# Shaping a minibinder for a dirigent protein

The target is a dirigent protein from Tautonia plasticadhaerens, and the sequence used here may be one domain of it. The site is a set of strands bearing phenylalanines and leucines, edged by loops with several polar and charged side chains.

Target sequence: MMPFAKPCAALALFLLCSPAPAGDLVRLKADARETAFVPLSFDGRFLVADVYGAGRGSHLGRFTYSSPHVFDLQTGAFTATAVITAANGDVLRMEMVGQLLSDTESISAFRIVGGTGRFLHAAGQGTVDRRDDGAEILIEGSISTVGSGR

Starting minibinder, 82 residues: MINMKRFYIKAAQFLVEQYKKQKAENPELTAREFMKEVMGDGKEEGLEFERTIEVLKSFAALLPKGSEARKQAVEFVEEISQ

Predicted structure:
Amino acid sequence: MMPFAKPCAALALFLLCSPAPAGDLVRLKADARETAFVPLSFDGRFLVADVYGAGRGSHLGRFTYSSPHVFDLQTGAFTATAVITAANGDVLRMEMVGQLLSDTESISAFRIVGGTGRFLHAAGQGTVDRRDDGAEILIEGSISTVGSGR
Amino acid sequence: MINMKRFYIKAAQFLVEQYKKQKAENPELTAREFMKEVMGDGKEEGLEFERTIEVLKSFAALLPKGSEARKQAVEFVEEISQ
């Protein structure tokens, strides 16, 4: 039976189950700011919201993102996807699981699930550290683009 | 215990705004009918319903005294508490 006593257990399981990338991993590093938080529904426990932002990062240049989130406000756990649009218009897609740590901070794990253009077969994983109510978002991890268009 | 007050306040604001929009289109809509739709059947008296009411009261208390927004939030809470 799996231990579910702490809020970080789902995050650890998500990272352990992420697929291995096909090629050499290189560092992915980005910083971003949340620019909008748009609630879409709330049922007393689950808050669904679209989250938008912009930033800069390796492999991405200047980018924007759109990220549907589902927050479980009973536990602070959340899941999300992200569509990250690089300066040249290529899209990188991520899936994320995370945990609210306070009113203004969260930590999440991501995995790269492809994209378009140079990111068509992209793979990789890492973490997102959200601070100061989204004013500072730090993305660190790794990415492989082997087999993608150049 | 994780403090999620900001997230609950965003959720509360959304509910009040959605109710007012829907009532403008359907003046017969009551706050209790709206909350029943949002929360689903059989949950209007459960723990999550009571917690949602508490959050809505907290949200209303944060709005400027005398503001239209505060008046609307207070009226919404009173209607679902009847």

All structures and outcomes here are computed predictions, and none has been measured.

At the start, the binder's helix 1 lies across target F37, F42, F71, L73 and L100, with its N-terminal end hydrogen bonded to target D103. Each step makes one or two replacements in the running best, which is initially this starting design. Replaced positions always belong to the binder.

## Helix 1 and the flanking helices

Step 1 makes two replacements, M to H at position 4 and F to M at position 14. M4 rests against target L73, G76 and L100, and F14 against target P39, L40 and S41. Following these replacements, the target is predicted to be bound worse than by the running best. Both new residues keep those partners, and M14 adds target F42, but binder N3 loses its backbone hydrogen bond to target D103. A polar histidine may suit the leucines poorly, though either replacement could be responsible.

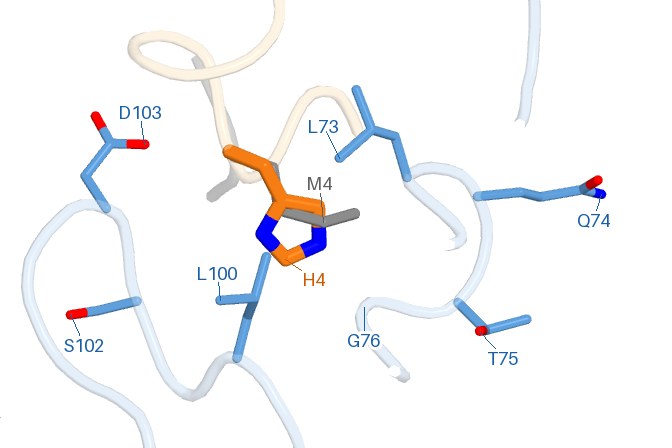
M to H at position 4 near target L73, G76 and L100, with the old side chain gray, the new one orange and target residues blue. Dashes in these pictures mark polar contacts in a single prediction; some don't hold up in repeat predictions, and the text doesn't count them.

Step 2 changes D to Y at position 41, in helix 2, and V to Y at position 55, in helix 3. Neither old residue touches the target consistently. Predicted binding by this variant far surpasses that of the running best, and both tyrosines are carried forward. Y55 reaches target F42 and G44, while Y41 only grazes target D43. The contacts suggest that the larger ring at 55 covers surface valine cannot reach, but removing an acid near target D43 may also help.

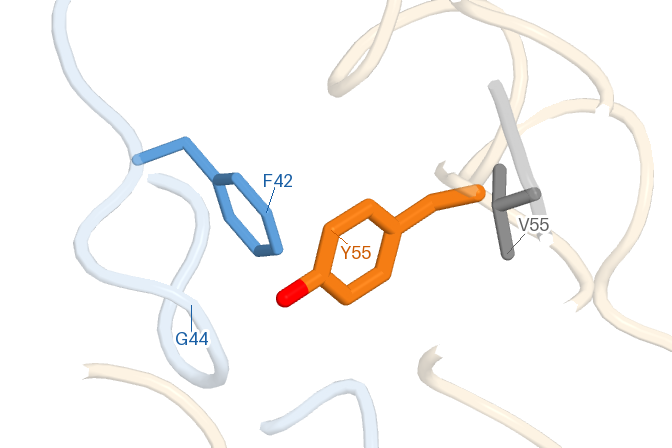
V to Y at position 55, with target F42 and G44.

Step 3 changes F to Y at position 7 and E to M at position 48. F7 sits among target F37, F71 and L100, and E48, in the loop after helix 2, hydrogen bonds to target Q74. In the presence of this pair, modelled binding appears greatly diminished. Y7 keeps its hydrophobic neighbors, adds target L73 and hydrogen bonds to target R130, while M48 leaves Q74 for target R45. The cost may come from losing the Q74 bonds, from bringing a hydroxyl into a greasy patch, or both.

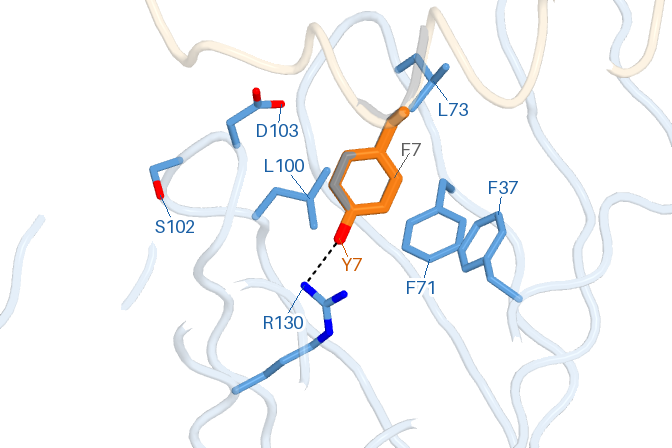
F to Y at position 7, with target F37, F71, L73, L100 and R130.

Step 4 changes Y to H at position 8 and L to F at position 47. Y8 leans on target L73 and hydrogen bonds to its backbone, and binder L47, a loop residue, touches target R45 and Q74. After these replacements, the target is expected to be bound far worse than by the running best. H8 touches L73 without the hydrogen bond. F47 spreads onto target G44 and L73, and binder E48 loses a hydrogen bond to Q74. Histidine may cover L73 too poorly, or the bulkier F47 may disturb its loop.

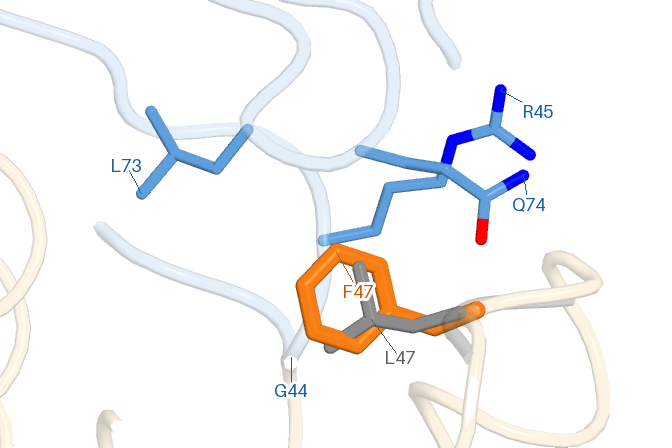
L to F at binder position 47, with target G44, R45, L73 and Q74.

Step 5 changes A to L at position 11 and F to M at position 14. A11 faces target F42, and F14 lies along target L40, S41 and F42. Computed binding by this variant trails that of the running best by a wide margin. L11 still meets F42 and M14 adds target P39 and L47, but binder Y8 loses its hydrogen bond to target L73. Plausibly, leucine needs more room than alanine and shifts the helix, although its effect is not isolated.

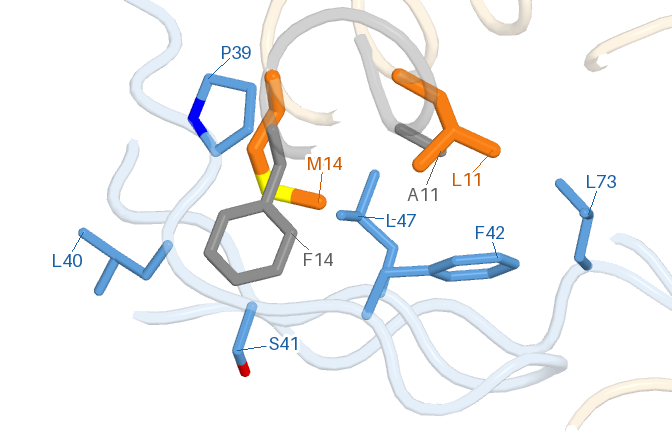
A to L at position 11 and F to M at position 14, with target P39, L40, S41, F42 and L47.

Step 6 pairs I to S at position 2 with F to M at position 14. I2, in the N-terminal loop, touches target L100, and F14 covers target L40 through F42. With these replacements present, predicted binding appears sharply diminished. S2 only brushes target D103, binder M4 also loses L100, and M14 adds target P39. Uncovering L100 is a plausible cost. However, every variant containing M14 has fared worse, so the missing ring is also a suspect.

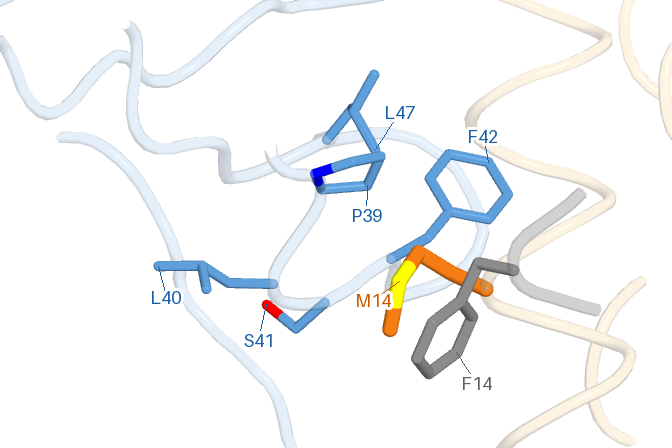
F to M at position 14, with target P39, L40, S41 and F42.

Step 7 changes F to M at position 7 and Y to F at position 8. F7 contacts target F37, F71 and L100, and Y8 hydrogen bonds to the backbone of target L73. Following this pair, the target is predicted to be bound about as well as by the running best, which stays in place. M7 adds target L47 and L73, and F8 stays against L73 without the bond. This suggests that position 7 need not be aromatic and that the hydroxyl at 8 is dispensable.

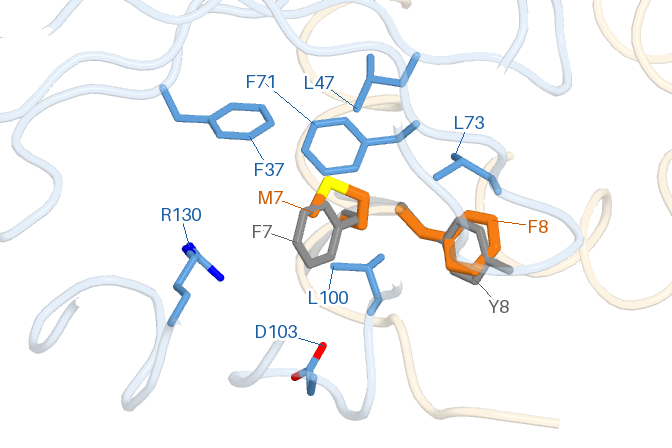
F to M at position 7 and Y to F at position 8, with target F37, L47, F71, L73 and L100.

## The binder's N-terminus and the target's D103 loop

Step 8 changes N to D at position 3, where N3 makes a backbone-to-backbone hydrogen bond with target D103. Predicted binding by the variant resembles that of the running best, so N3 stays. D3 keeps the bond, which needs no particular side chain. It also puts a negative charge near D103, apparently at little net cost.

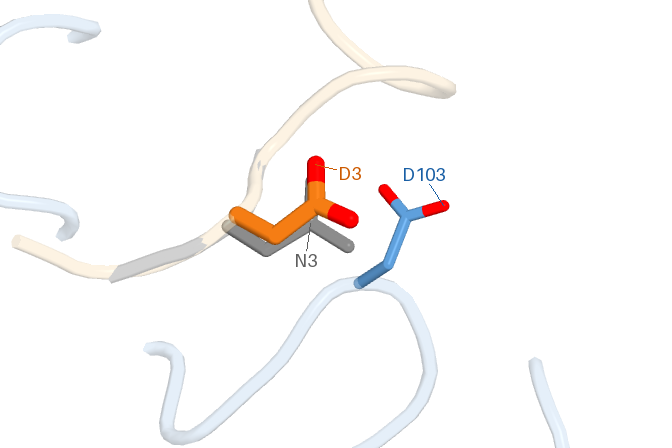
N to D at position 3, with target D103.

Step 9 changes K to H at position 5 and R to K at position 6. Both old residues hydrogen bond to target D103 through their backbones, and R6 also touches target T104 and forms salt bridges with target D103 and D133. In the presence of this pair, computed binding appears essentially unaffected, and neither replacement is kept. The backbone bonds survive, while K6 loses T104 and bridges only to D133. A lysine seems adequate for these acidic loops in this setting.

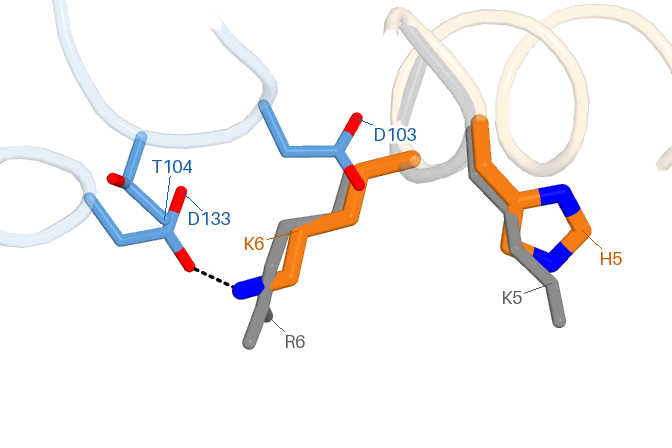
K to H at position 5 and R to K at position 6, with target D103, T104 and D133.

Step 10 changes I to V at position 2, where I2 rests on target L100. Following this replacement, the target is expected to be bound about as well as by the running best, and I2 is retained. V2 holds L100 and also touches target S102, so a slightly smaller branched side chain seems to do the same job.

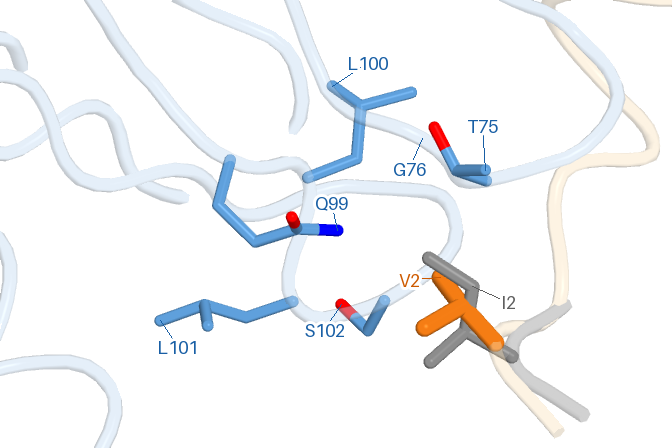
I to V at position 2, with target L100, L101 and S102.

## Around target F42 and the R45 and Q74 loops

Step 11 changes L to Q at position 47 and R to K at position 51. Binder L47 touches target R45 and Q74, and R51, in helix 3, hydrogen bonds to the backbone of Q74. Modelled binding by this variant trails that of the running best. Neither new residue keeps a lasting contact with the target. Glutamine may favor solvent over leucine's place between the loops, and lysine may lack arginine's reach.

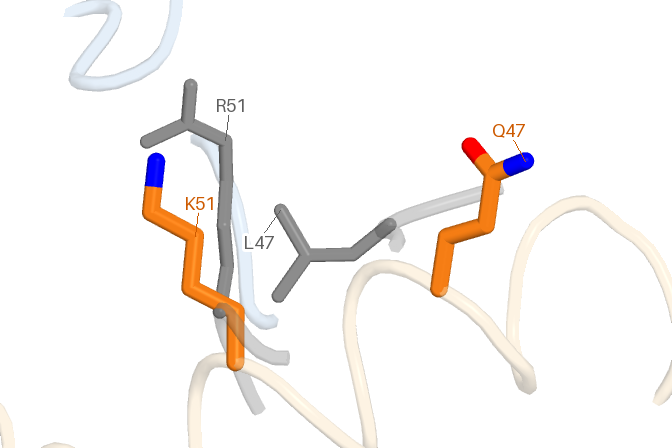
L to Q at position 47 and R to K at position 51, with the old binder laid onto the new pose and no target residue near enough to draw.

Step 12 changes Y to K at position 8 and F to W at position 14. Y8 contacts target L73, and F14 contacts target L40, S41 and F42. In the presence of these replacements, predicted binding appears greatly diminished. K8 lets go of the target. W14 adds target P39 and a hydrogen bond to the L40 backbone, but binder L15 loses F42. Losing the ring against L73 is a likely cost, and tryptophan's bulk may be another.

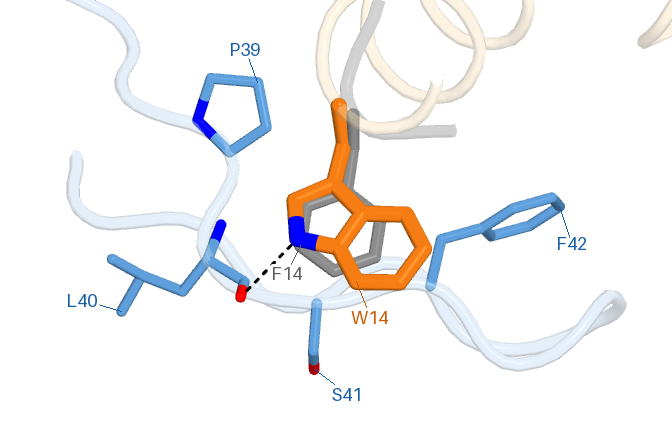
F to W at position 14, with target P39, L40, S41 and F42.

Step 13 changes E to D at position 45, in helix 2. Binder E45 lies against target D43 and R45 and makes a backbone hydrogen bond to that arginine, with its charge close to the like charge of D43. After this replacement, the target is predicted to be bound worse than by the running best. D45 makes no stable contact. Aspartate keeps the charge on a shorter side chain, which probably cannot make the contacts that offset the repulsion.

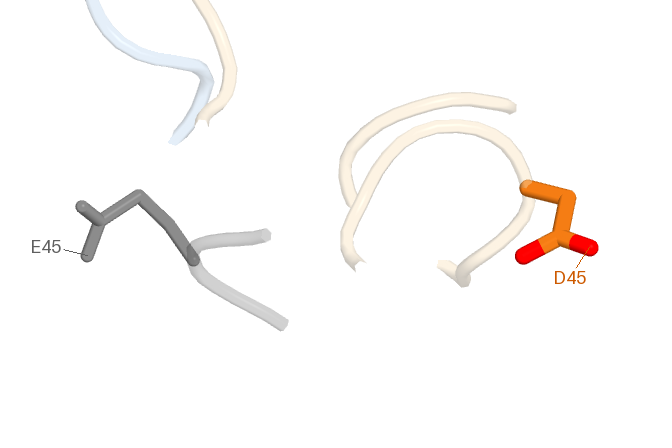
E to D at position 45, with the old binder laid onto the new pose and no target residue within drawing range.

Step 14 changes E to Q at position 45, starting from the same contacts with target D43 and R45. Predicted binding by this variant surpasses that of the running best, and Q45 is carried forward. It preserves glutamate's contacts and hydrogen bonds to D43. The likely reason is that glutamine has the same length but presents a neutral amide to the target's acid.

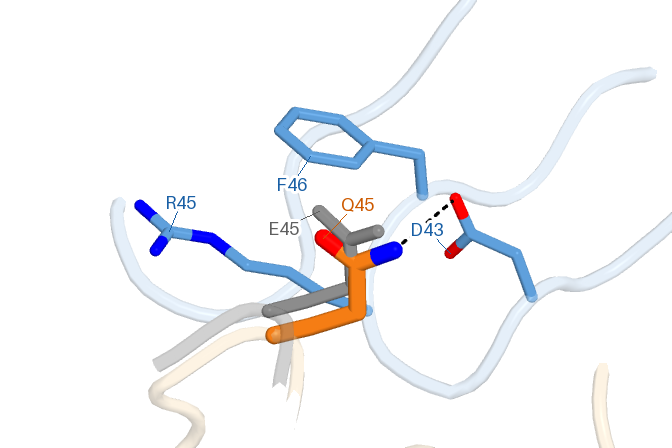
E to Q at position 45, with target D43, R45 and F46.

## The start of helix 1 and the loop after helix 2

Step 15 tries N to D at position 3 on the new running best, where N3 still pairs its backbone with that of target D103. With D3 present, modelled binding appears largely unaffected, so N3 stays. The backbone bond again persists beside the like charge. Nearby acids seem to matter less here than at position 45.

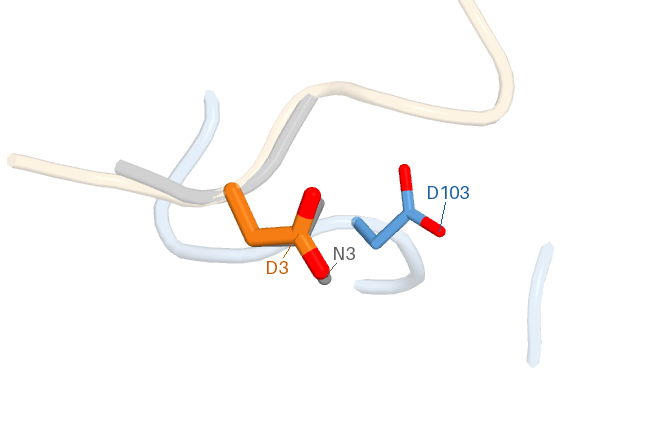
N to D at position 3, beside target D103.

Step 16 changes G to D at position 46 and R to Y at position 51. G46, in the loop, lightly brushes target R45 and Q74, and R51 rests against Q74. Following these replacements, the target is predicted to be bound far worse than by the running best. The variant cannot be placed reliably on the target, so contacts cannot explain the result. The loop might need glycine's backbone freedom, or tyrosine might fit poorly at 51.

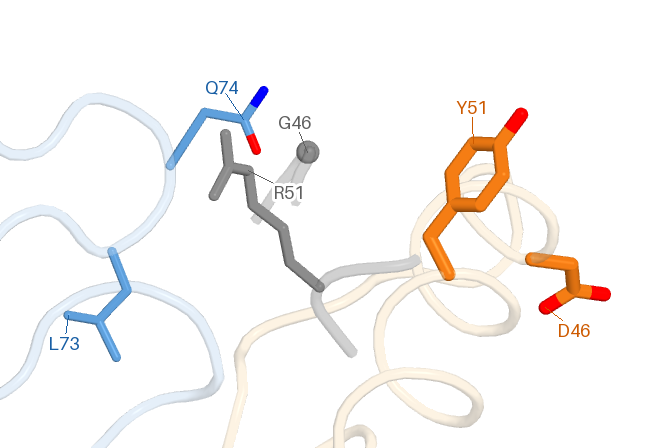
G to D at position 46 and R to Y at position 51, with the variant laid onto the earlier design's pose near target L73 and Q74.

Step 17 changes F to L at position 7 and Y to F at position 8. F7 touches target F37, F71 and L100, and Y8 touches and hydrogen bonds to target L73. Computed binding by this variant surpasses that of the running best, and both replacements are carried forward. L7 settles against target L47, F71 and L73, and F8 stays on L73. Binder A11 now reaches target L47, and binder L47 reaches target L73. Since F8 with M7 makes little difference in step 7, leucine's shape may be what improves the fit, although that earlier variant also lacks Q45.

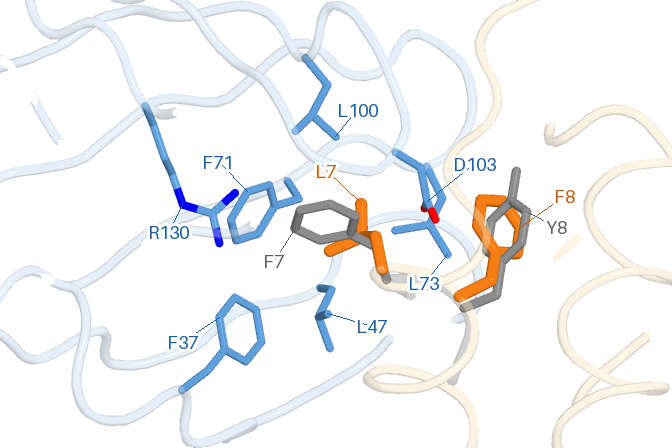
F to L at position 7 and Y to F at position 8, with target F37, L47, F71, L73 and L100.

Step 18 changes L to S at position 7 and Q to E at position 45. L7 contacts target L47, F71 and L73, and Q45 contacts target D43 and R45. In the presence of this pair, predicted binding appears strongly diminished. S7 hardly reaches the hydrophobic patch, and E45 brings back the like charge beside D43. Step 14 suggests that glutamate accounts for some of the loss, and the small polar serine probably adds to it.

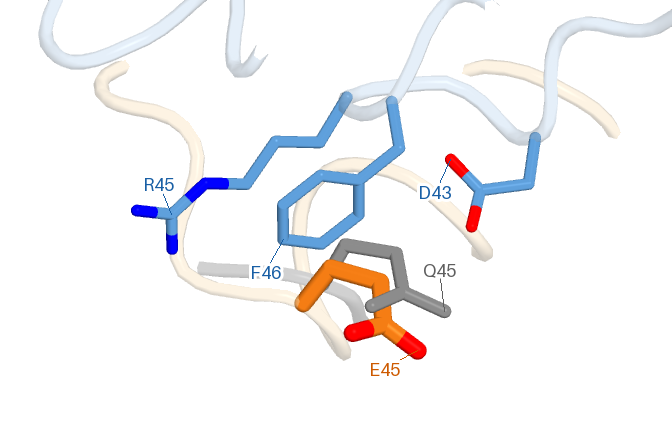
Q to E at position 45, with target D43, R45 and F46.

Step 19 changes R to K at position 6 and E to Y at position 48. R6 forms salt bridges with target D103 and D133, and E48 hydrogen bonds to target Q74 through both backbone and side chain. Following these replacements, the target is expected to be bound worse than by the running best. K6 bridges only to D133, and Y48 stays against Q74 but loses the side-chain bond. Because K6 is tolerated in step 9, position 48 is the likelier cause.

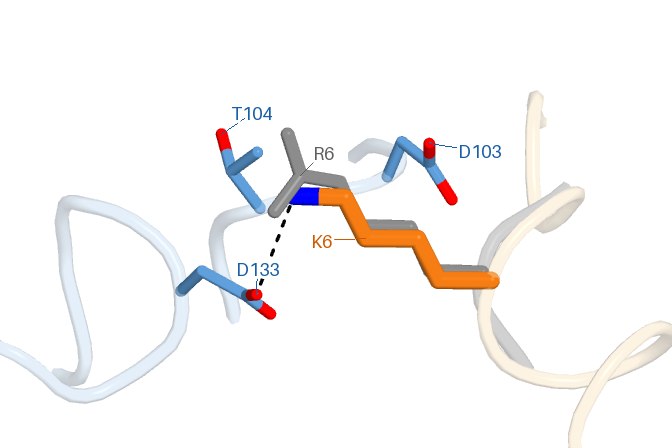
R to K at position 6, with target D103, T104 and D133.

## The whole interface

The overall best is the design from step 17, which is predicted to bind far better than the start. It carries F to L at position 7, Y to F at position 8, D to Y at position 41, E to Q at position 45 and V to Y at position 55.

Final sequence: MINMKRLFIKAAQFLVEQYKKQKAENPELTAREFMKEVMGYGKEQGLEFERTIEYLKSFAALLPKGSEARKQAVEFVEEISQ

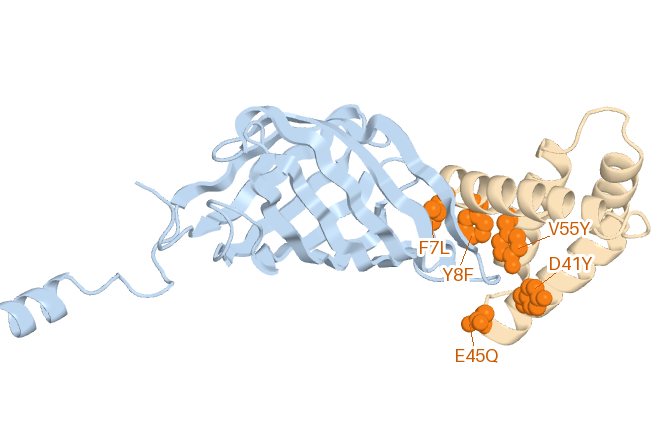
The final complex, with the target pale blue, the binder pale orange and side chains that differ from the start as orange spheres.

The predictions favor a hydrophobic face on helix 1: leucine at 7 against target L47, F71 and L73, phenylalanine at 8 on target L73, and alanine at 11 and phenylalanine at 14 around target F42. At the N-terminal end, they favor keeping hydrophobic residues at 2 and 4, backbone hydrogen bonds to target D103, and a positive side chain at 6 facing target D133.

On the flank, they favor neutral glutamine at 45 beside target D43, the only gain traced to a single replacement. They also favor the tyrosines introduced together at 41 and 55, with Y55 covering target F42, G44 and L73. Binder G46, L47, E48 and R51 are best left in place near target Q74.

The predictions argue against an acid at 45 and, less directly because these come from paired replacements, against serine or tyrosine at 7, histidine or lysine at 8, extra bulk at 11 or 47, and methionine or tryptophan at 14. Several of those side chains touch more of the target in designs that fare worse, so matching shape and charge appears to count for more than adding contacts.